The target is a bacterial cupin type-2 domain-containing protein.

Target sequence: MPKIDLSTLSRSTGSSYPASHDAAMVGRSSLRIGDAAGLTQFGVNLVRLEPGALSSLRHWHEQQDEFLMVTDGALTLIEDNGETLLQRGDCAAFPAGVANGHHLINRSAAPASFLVIGTRTSQEVAWYSDLDMKVTVQDRVMTYTRRDGSAMDREDAP

Starting minibinder: MDEEQVKRRARILWPDLRESAERNGLDLKDEKAVIKWAKRVAKILGGPEAAVFLLAMVYVILDVKEKLERGESVDDQ

This is the structural model for those sequences.
Amino acid sequence: MPKIDLSTLSRSTGSSYPASHDAAMVGRSSLRIGDAAGLTQFGVNLVRLEPGALSSLRHWHEQQDEFLMVTDGALTLIEDNGETLLQRGDCAAFPAGVANGHHLINRSAAPASFLVIGTRTSQEVAWYSDLDMKVTVQDRVMTYTRRDGSAMDREDAP
Amino acid sequence: MDEEQVKRRARILWPDLRESAERNGLDLKDEKAVIKWAKRVAKILGGPEAAVFLLAMVYVILDVKEKLERGESVDDQ
């Protein structure tokens, strides 16, 4: 039976970001539902944000679509052009190639959660709108660099 | 965000911050390195979120000092 029993999954913390950038992700944890079910073509994650936590560093993708739905509590969506409060059941979608840096923040006093789906591609570039940083994906290998392609500072990189 | 909200959020976040610092190889006993690192992360966050992070880091530092004090008290004898 393809029902996924969420109670059997372990919560993941941390990120793929360089060390100091990874530390900015405290209070974020996830259930990697898609991976647990053997899905490979896109990620499906149920993400929990403690008060004050970020979903990610603000960014957009050249190749990968992203979709999310708030499943519990309230979250503020921050985009290039402003902020929107999302309540339980609200959705947002970010088509690949649209240069609109986005992420969520929990500005409430209670934990909140959202379901996020992102496509996976063999090549990708994602741009971090508030930082001199990008990530390039080639054959599933992520490489973080400055926007001009140069290496990150030693304290930012592993 | 008001001061009480900052305190409440920092109290929630500081255990995760301790784990992140250790995962990333920060020596929590080296206060100079901890302060330098905390300032760098706060710059990445910006705004009110930076204040929450910095206060959470203070809680981490206090926790480390409390544990060293216990060990130092044993050694002082």

All structures and changes in binding described here are computed predictions, not experimental observations.

L17M and V41M in the binder give what is predicted to be a far poorer binder than the parent, here the starting design. Originally L17 rests on target V26, and V41 fits against target S20, A23 and A24. The variant has no reliable placement, so one can only infer that a longer side chain crowds one or both sites.

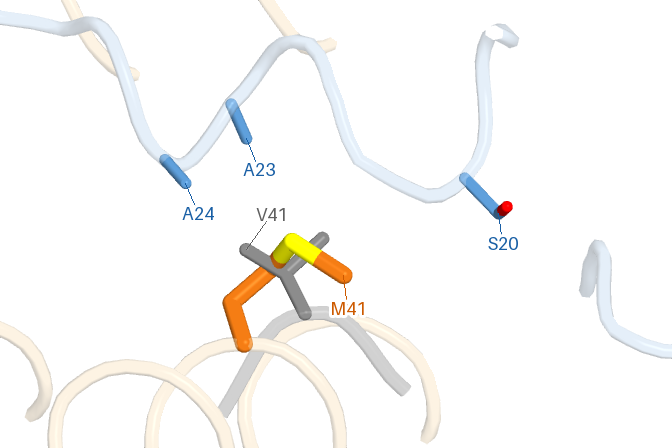
V41M beside target S20, A23 and A24, with the old side chain gray, the new one orange and target residues blue. These views use one predicted model apiece and draw its polar contacts as dashes; the text counts only contacts that most of the models share.

As far as binding the target goes, R40K is predicted to be neutral, and the parent stays. Lysine keeps arginine's salt bridges to target E155 and D156 and its packing on target S20, giving up only the packing on E155. Either positive side chain appears to serve here.

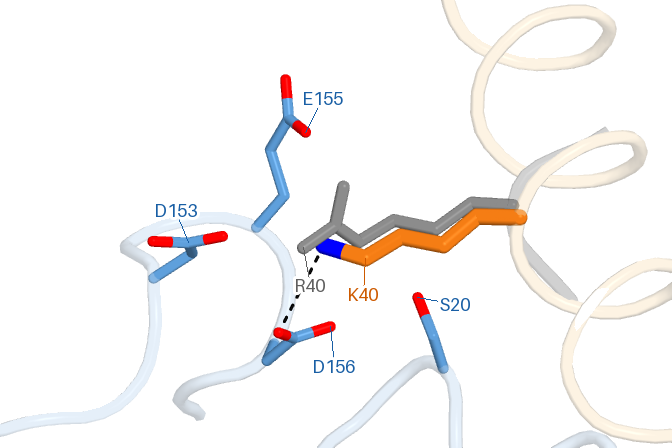
R40K with target S20, D153, E155 and D156.

Predicted affinity after R9F stands below that of the parent. The arginine lies against target P51 and R107 and hydrogen-bonds to the backbone of target R107 and S108. Phenylalanine cannot donate those bonds, which may be why this variant finds no convincing bound arrangement.

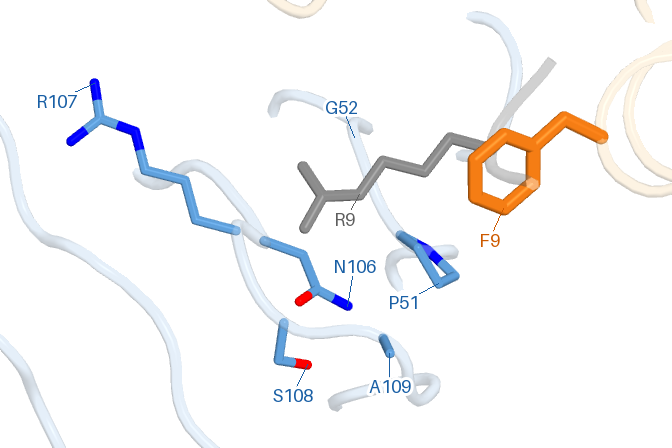
R9F near target P51, G52, R107 and S108.

As for S20K, the binder ends up binding better in the model, and this variant becomes the parent. The serine only grazes the target. Lysine reaches far enough to form a salt bridge with target D22 and a hydrogen bond to the backbone of target T13, while packing on target A23 and V26. A charged tip on a hydrocarbon stem seems well suited to this mixed surface. Nearby, binder R23 trades its salt bridge with D22 for a hydrogen bond to T13, and binder L13 takes over from L17 against target V26.

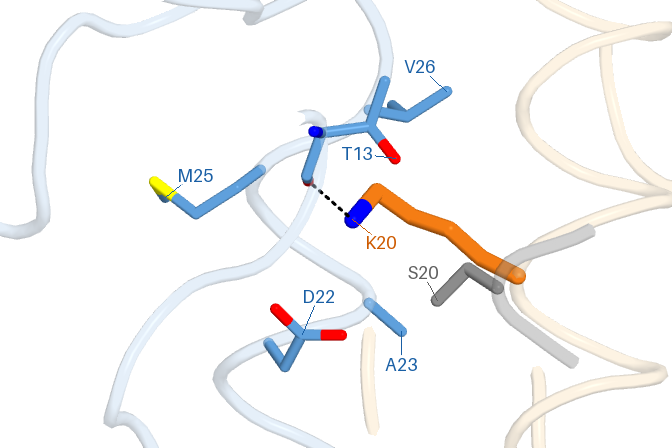
Binder replacement S20K among target T13, D22, A23, M25 and V26.

N24H with G47E is expected to make a better binder than the parent, and both are carried forward. Histidine retains the asparagine's contact with target A19 and adds packing and a hydrogen bond to target D22. Binder position 47, in a loop, has no lasting contact before or after. The histidine is thus the more evident explanation, although neither replacement is tested alone.

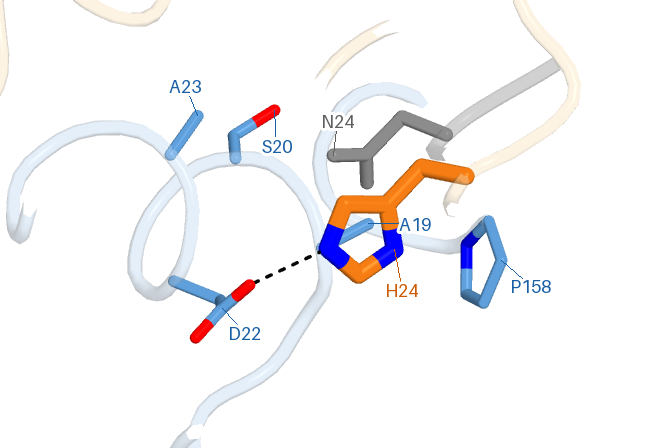
N24H beside target A19, S20, D22 and A23.

For binding the target, R40M with L45M is predicted to be strongly detrimental. Methionine at 40 packs against the target but cannot keep the arginine's salt bridges to target D153 and D156. At 45, both side chains touch target A24. Lost charge pairing with the acidic patch is a plausible cause.

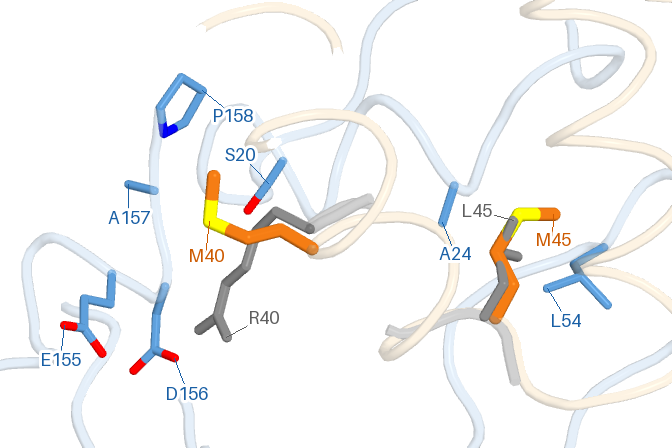
R40M and L45M with target S20, A24, L54, E155 and D156.

Computed affinity after L17F and L45I stands about level with that of the parent, which is retained. Binder position 17 remains at the fringe of the interface, and isoleucine at 45 meets target A24 as leucine does. These hydrophobic exchanges appear tolerated together, without clear benefit.

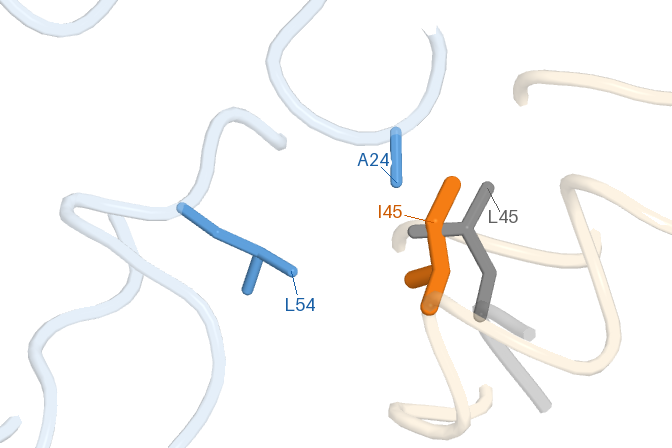
L45I beside target A24 and L54.

With D16V and E19H, the binder is expected to end up binding much worse. In the parent, D16 touches target V26 and hydrogen-bonds to the backbone of target G27, while E19 merely brushes target T13. Valine's side chain cannot make that bond, a possible reason for the decline, but the variant's placement is too uncertain to tell.

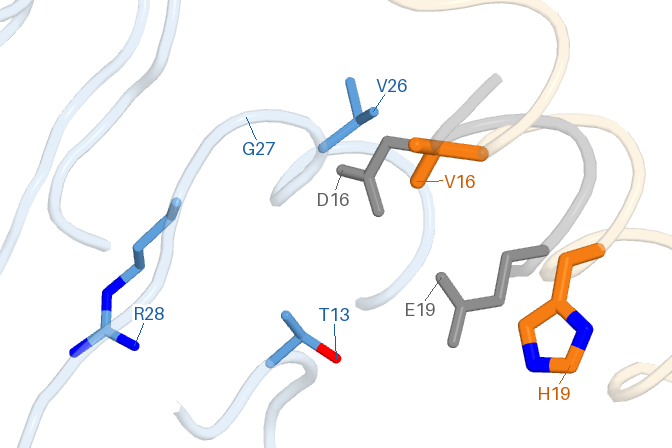
D16V and E19H near target T13, V26, G27 and R28.

R9W and L13Y together are predicted to yield a far poorer binder than the parent. Tyrosine keeps the contact with target V26 and adds hydrogen bonds to the backbone of target P51 and A53. Tryptophan, however, touches only target G52, losing the arginine's packing on P51 and its bond to the target R107 backbone. Binder I12 also leaves P51. Two bulky rings may fit this loop surface too poorly for new hydrogen bonds to compensate.

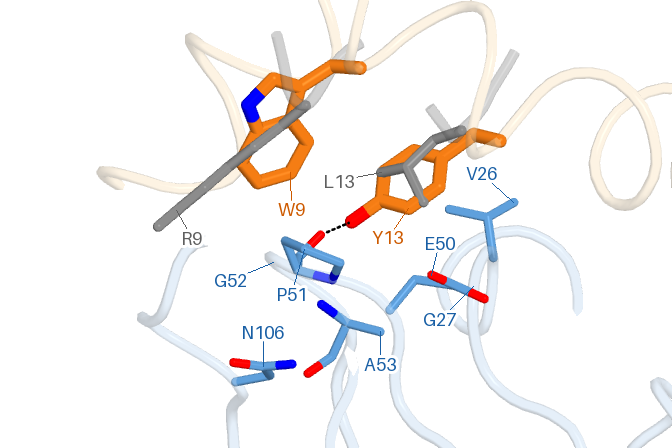
R9W and L13Y with target V26, G27, P51, G52 and A53.

In terms of predicted binding, R9F with V74P is beneficial, and the pair passes into the parent. Phenylalanine gives up the backbone hydrogen bond but lies against target P51, G52 and R107. Binder L13 gains contact with target G52, and binder K36 regains a salt bridge to target E155. Position 74, in a binder loop, makes no steady contact either way. Since R9F alone fares worse in the starting design, the gain may depend on the proline, the intervening replacements, or both.

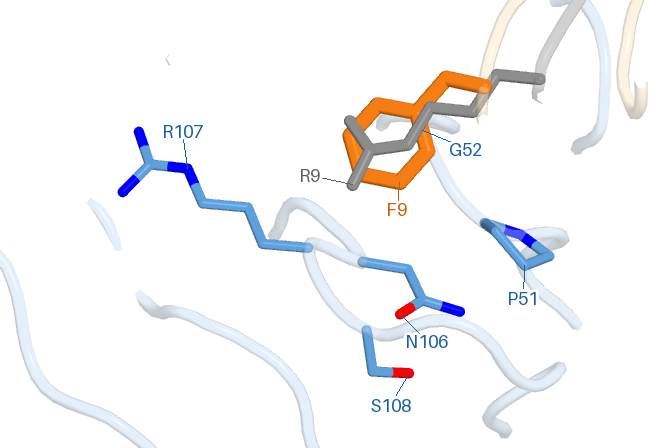
R9F beside target P51, G52, N106 and R107.

Modelled affinity after I12V and R18K falls far below that of the parent. The smaller valine touches target E50 instead of P51, and binder F9 loses its packing on target P51 and R107. Neither side chain at 18 steadily engages the target. The pattern suggests that the binder's first helix sits less snugly against these loops.

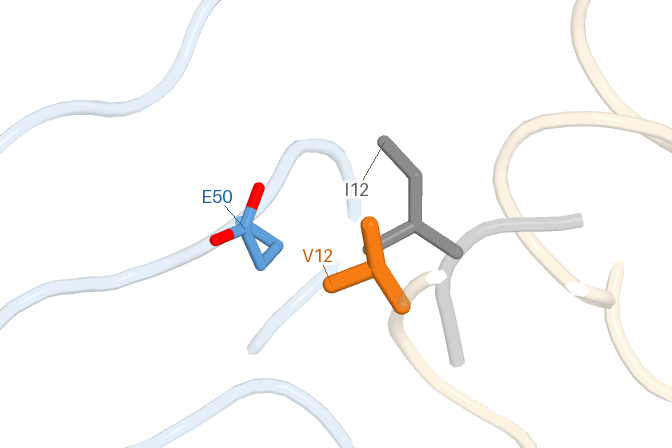
I12V near target E50, with the old binder laid onto the new pose.

As for L13H with R23E, the binder ends up much worse in predicted binding, with no dependable pose. The parent's L13 covers target V26 and G52, and its R23 hydrogen-bonds to target T13. Histidine may be too polar for the first site, while glutamate brings a negative charge near target D22.

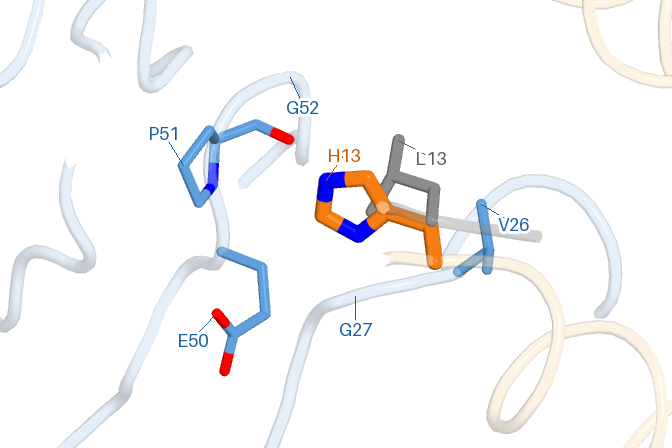
L13H near target V26, G27, P51 and G52, with the variant laid onto the parent's pose.

F53M in the binder is predicted to give much weaker binding than the parent's. Phenylalanine scarcely reaches target A23, and methionine makes no persistent contact, so the contacts do not explain the loss. The ring might instead support the binder's own fold.

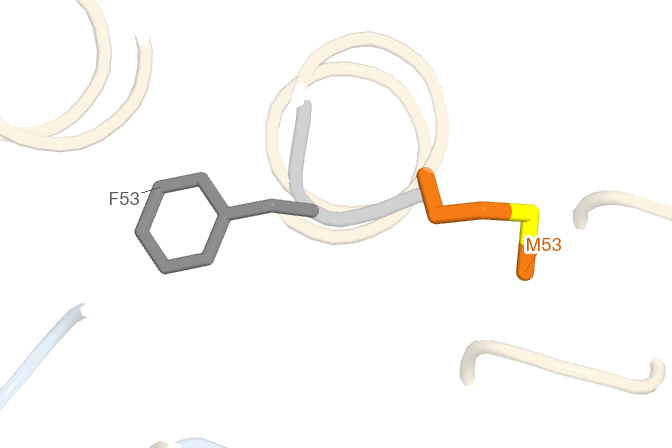
F53M, with the old binder laid onto the new pose and no target residue close enough to draw.

As far as binding goes, V41M alone is predicted to be severely detrimental. Valine sits against target A23 and A24, whereas the methionine variant cannot be placed with confidence. The binder and target helices probably approach too closely here to admit a longer side chain.

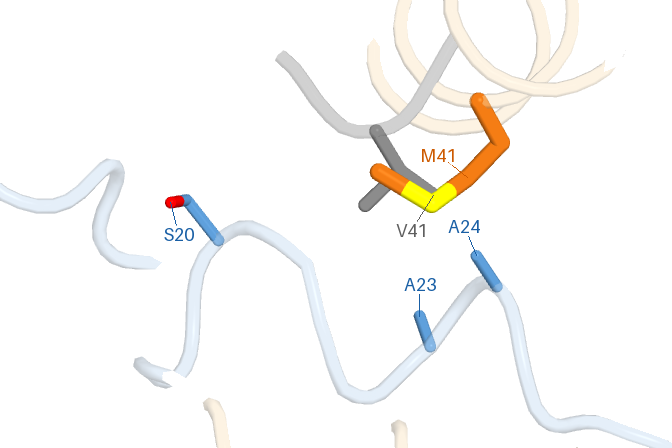
V41M facing target S20, A23 and A24.

Expected affinity after R40K and F53L stands far below that of the parent. Lysine keeps contact with target S20 but loses the arginine's salt bridges to target D153 and E155. Leucine touches target V26, while binder F9 and I12 lose packing on the target loops. R40K is predicted to be neutral in the starting design and F53M to be costly alone, so loss of the ring is a reasonable suspect, though lysine may also matter in this parent.

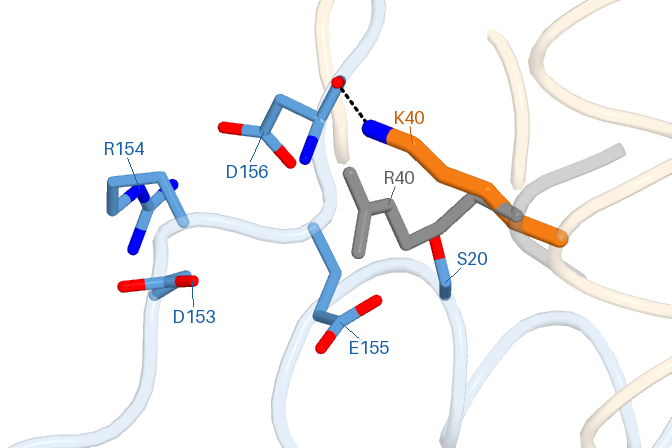
R40K among target S20, D153, R154, E155 and D156.

With F9L and I44T, the modelled binder ends up binding far worse, and its position on the target is unresolved. Leucine offers less surface than the ring to target P51, G52 and R107. Threonine puts a smaller, polar group where isoleucine nestles among target S20, H21, L57 and L131. Either could weaken the packing.

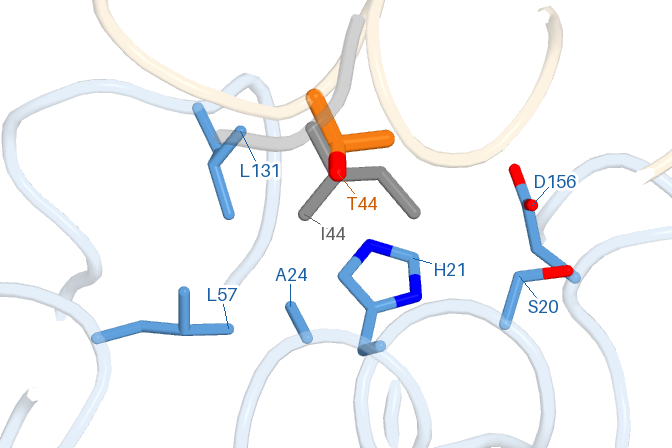
I44T near target S20, H21, L57 and L131, with the variant laid onto the parent's pose.

R23F and V41A are expected to make a much poorer binder than the parent, and no trustworthy pose emerges. Phenylalanine cannot reproduce the arginine's hydrogen bond to target T13, and alanine may be too short to fill valine's place against target A23 and A24.

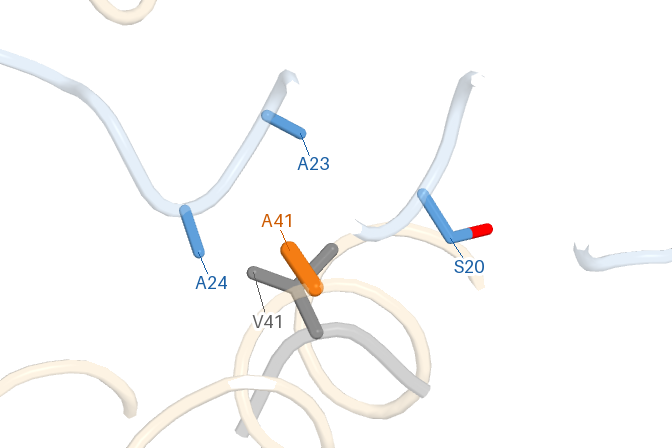
V41A beside target S20, A23 and A24, with the variant laid onto the parent's pose.

For target binding, F9R with I44F is computed to be highly detrimental, leaving no well-defined complex. Arginine at 9 removes the ring from target P51, G52 and R107, yet earlier parents accommodate it. This hints that phenylalanine at 44 overfills the site beside target L57 and L131, though the two effects are not separated.

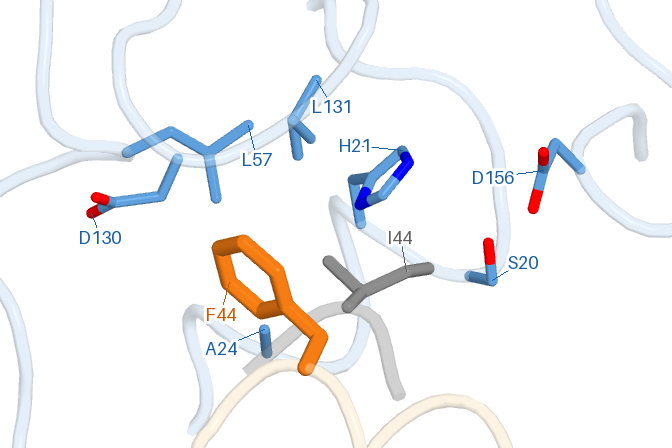
I44F among target S20, H21, L57 and L131.

Predicted affinity after L17K and V41S lies far below that of the parent, and the variant lacks a credible pose. Serine offers a small polar group to target A23 and A24 in place of valine's methyl groups. Binder L17 only skims target V26, but a charge there could disturb the binder's own packing.

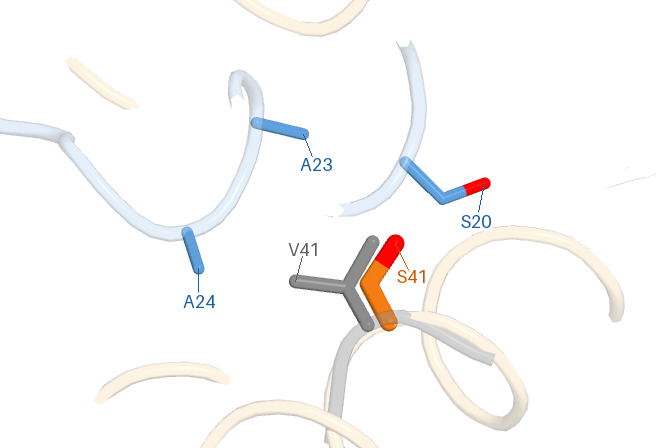
V41S beside target S20, A23 and A24, with the variant laid onto the parent's pose.

The best design overall carries R9F, S20K, N24H, G47E and V74P, and is predicted to bind far better than the start, with a confidently modelled interface.

Final sequence: MDEEQVKRFARILWPDLREKAERHGLDLKDEKAVIKWAKRVAKILGEPEAAVFLLAMVYVILDVKEKLERGESPDDQ

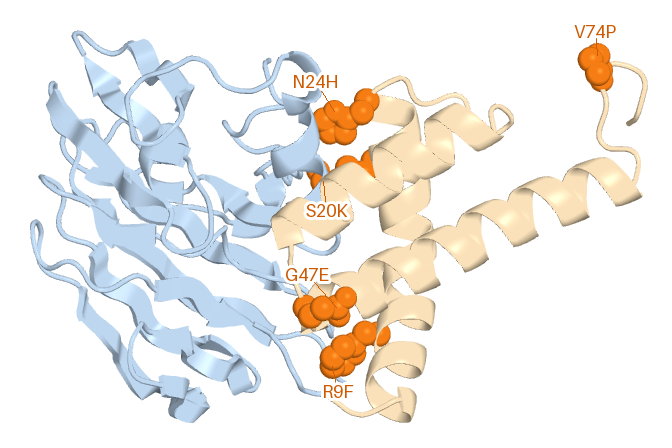
The final complex, with the target pale blue, the binder pale orange and side chains that differ from the start as orange spheres.

The predictions favor a binder that presents closely fitted nonpolar side chains, bordered by polar ones, on its first two helices. On the first, F9, I12 and L13 cover the target loops around V26, P51 and G52, though the merit of F9 depends on its context. A long, positive side chain at binder position 20, pairing with target D22, is the best-isolated gain. Beside it, binder R23 and H24 supply hydrogen bonds to target T13 and D22.

On the second helix, the favored arrangement is a positive residue at 40 facing the target's acidic D153 to D156 stretch, a compact valine at 41 against target A23 and A24, isoleucine at 44 near target L57 and L131, and leucine or isoleucine at 45. Single replacements argue against methionine at binder positions 41 and 53. Paired replacements suggest, less directly, keeping binder D16 and R23 and avoiding a smaller residue at 12 or 41, a polar ring at 13, an uncharged residue at 40, and a polar or bulkier one at 44.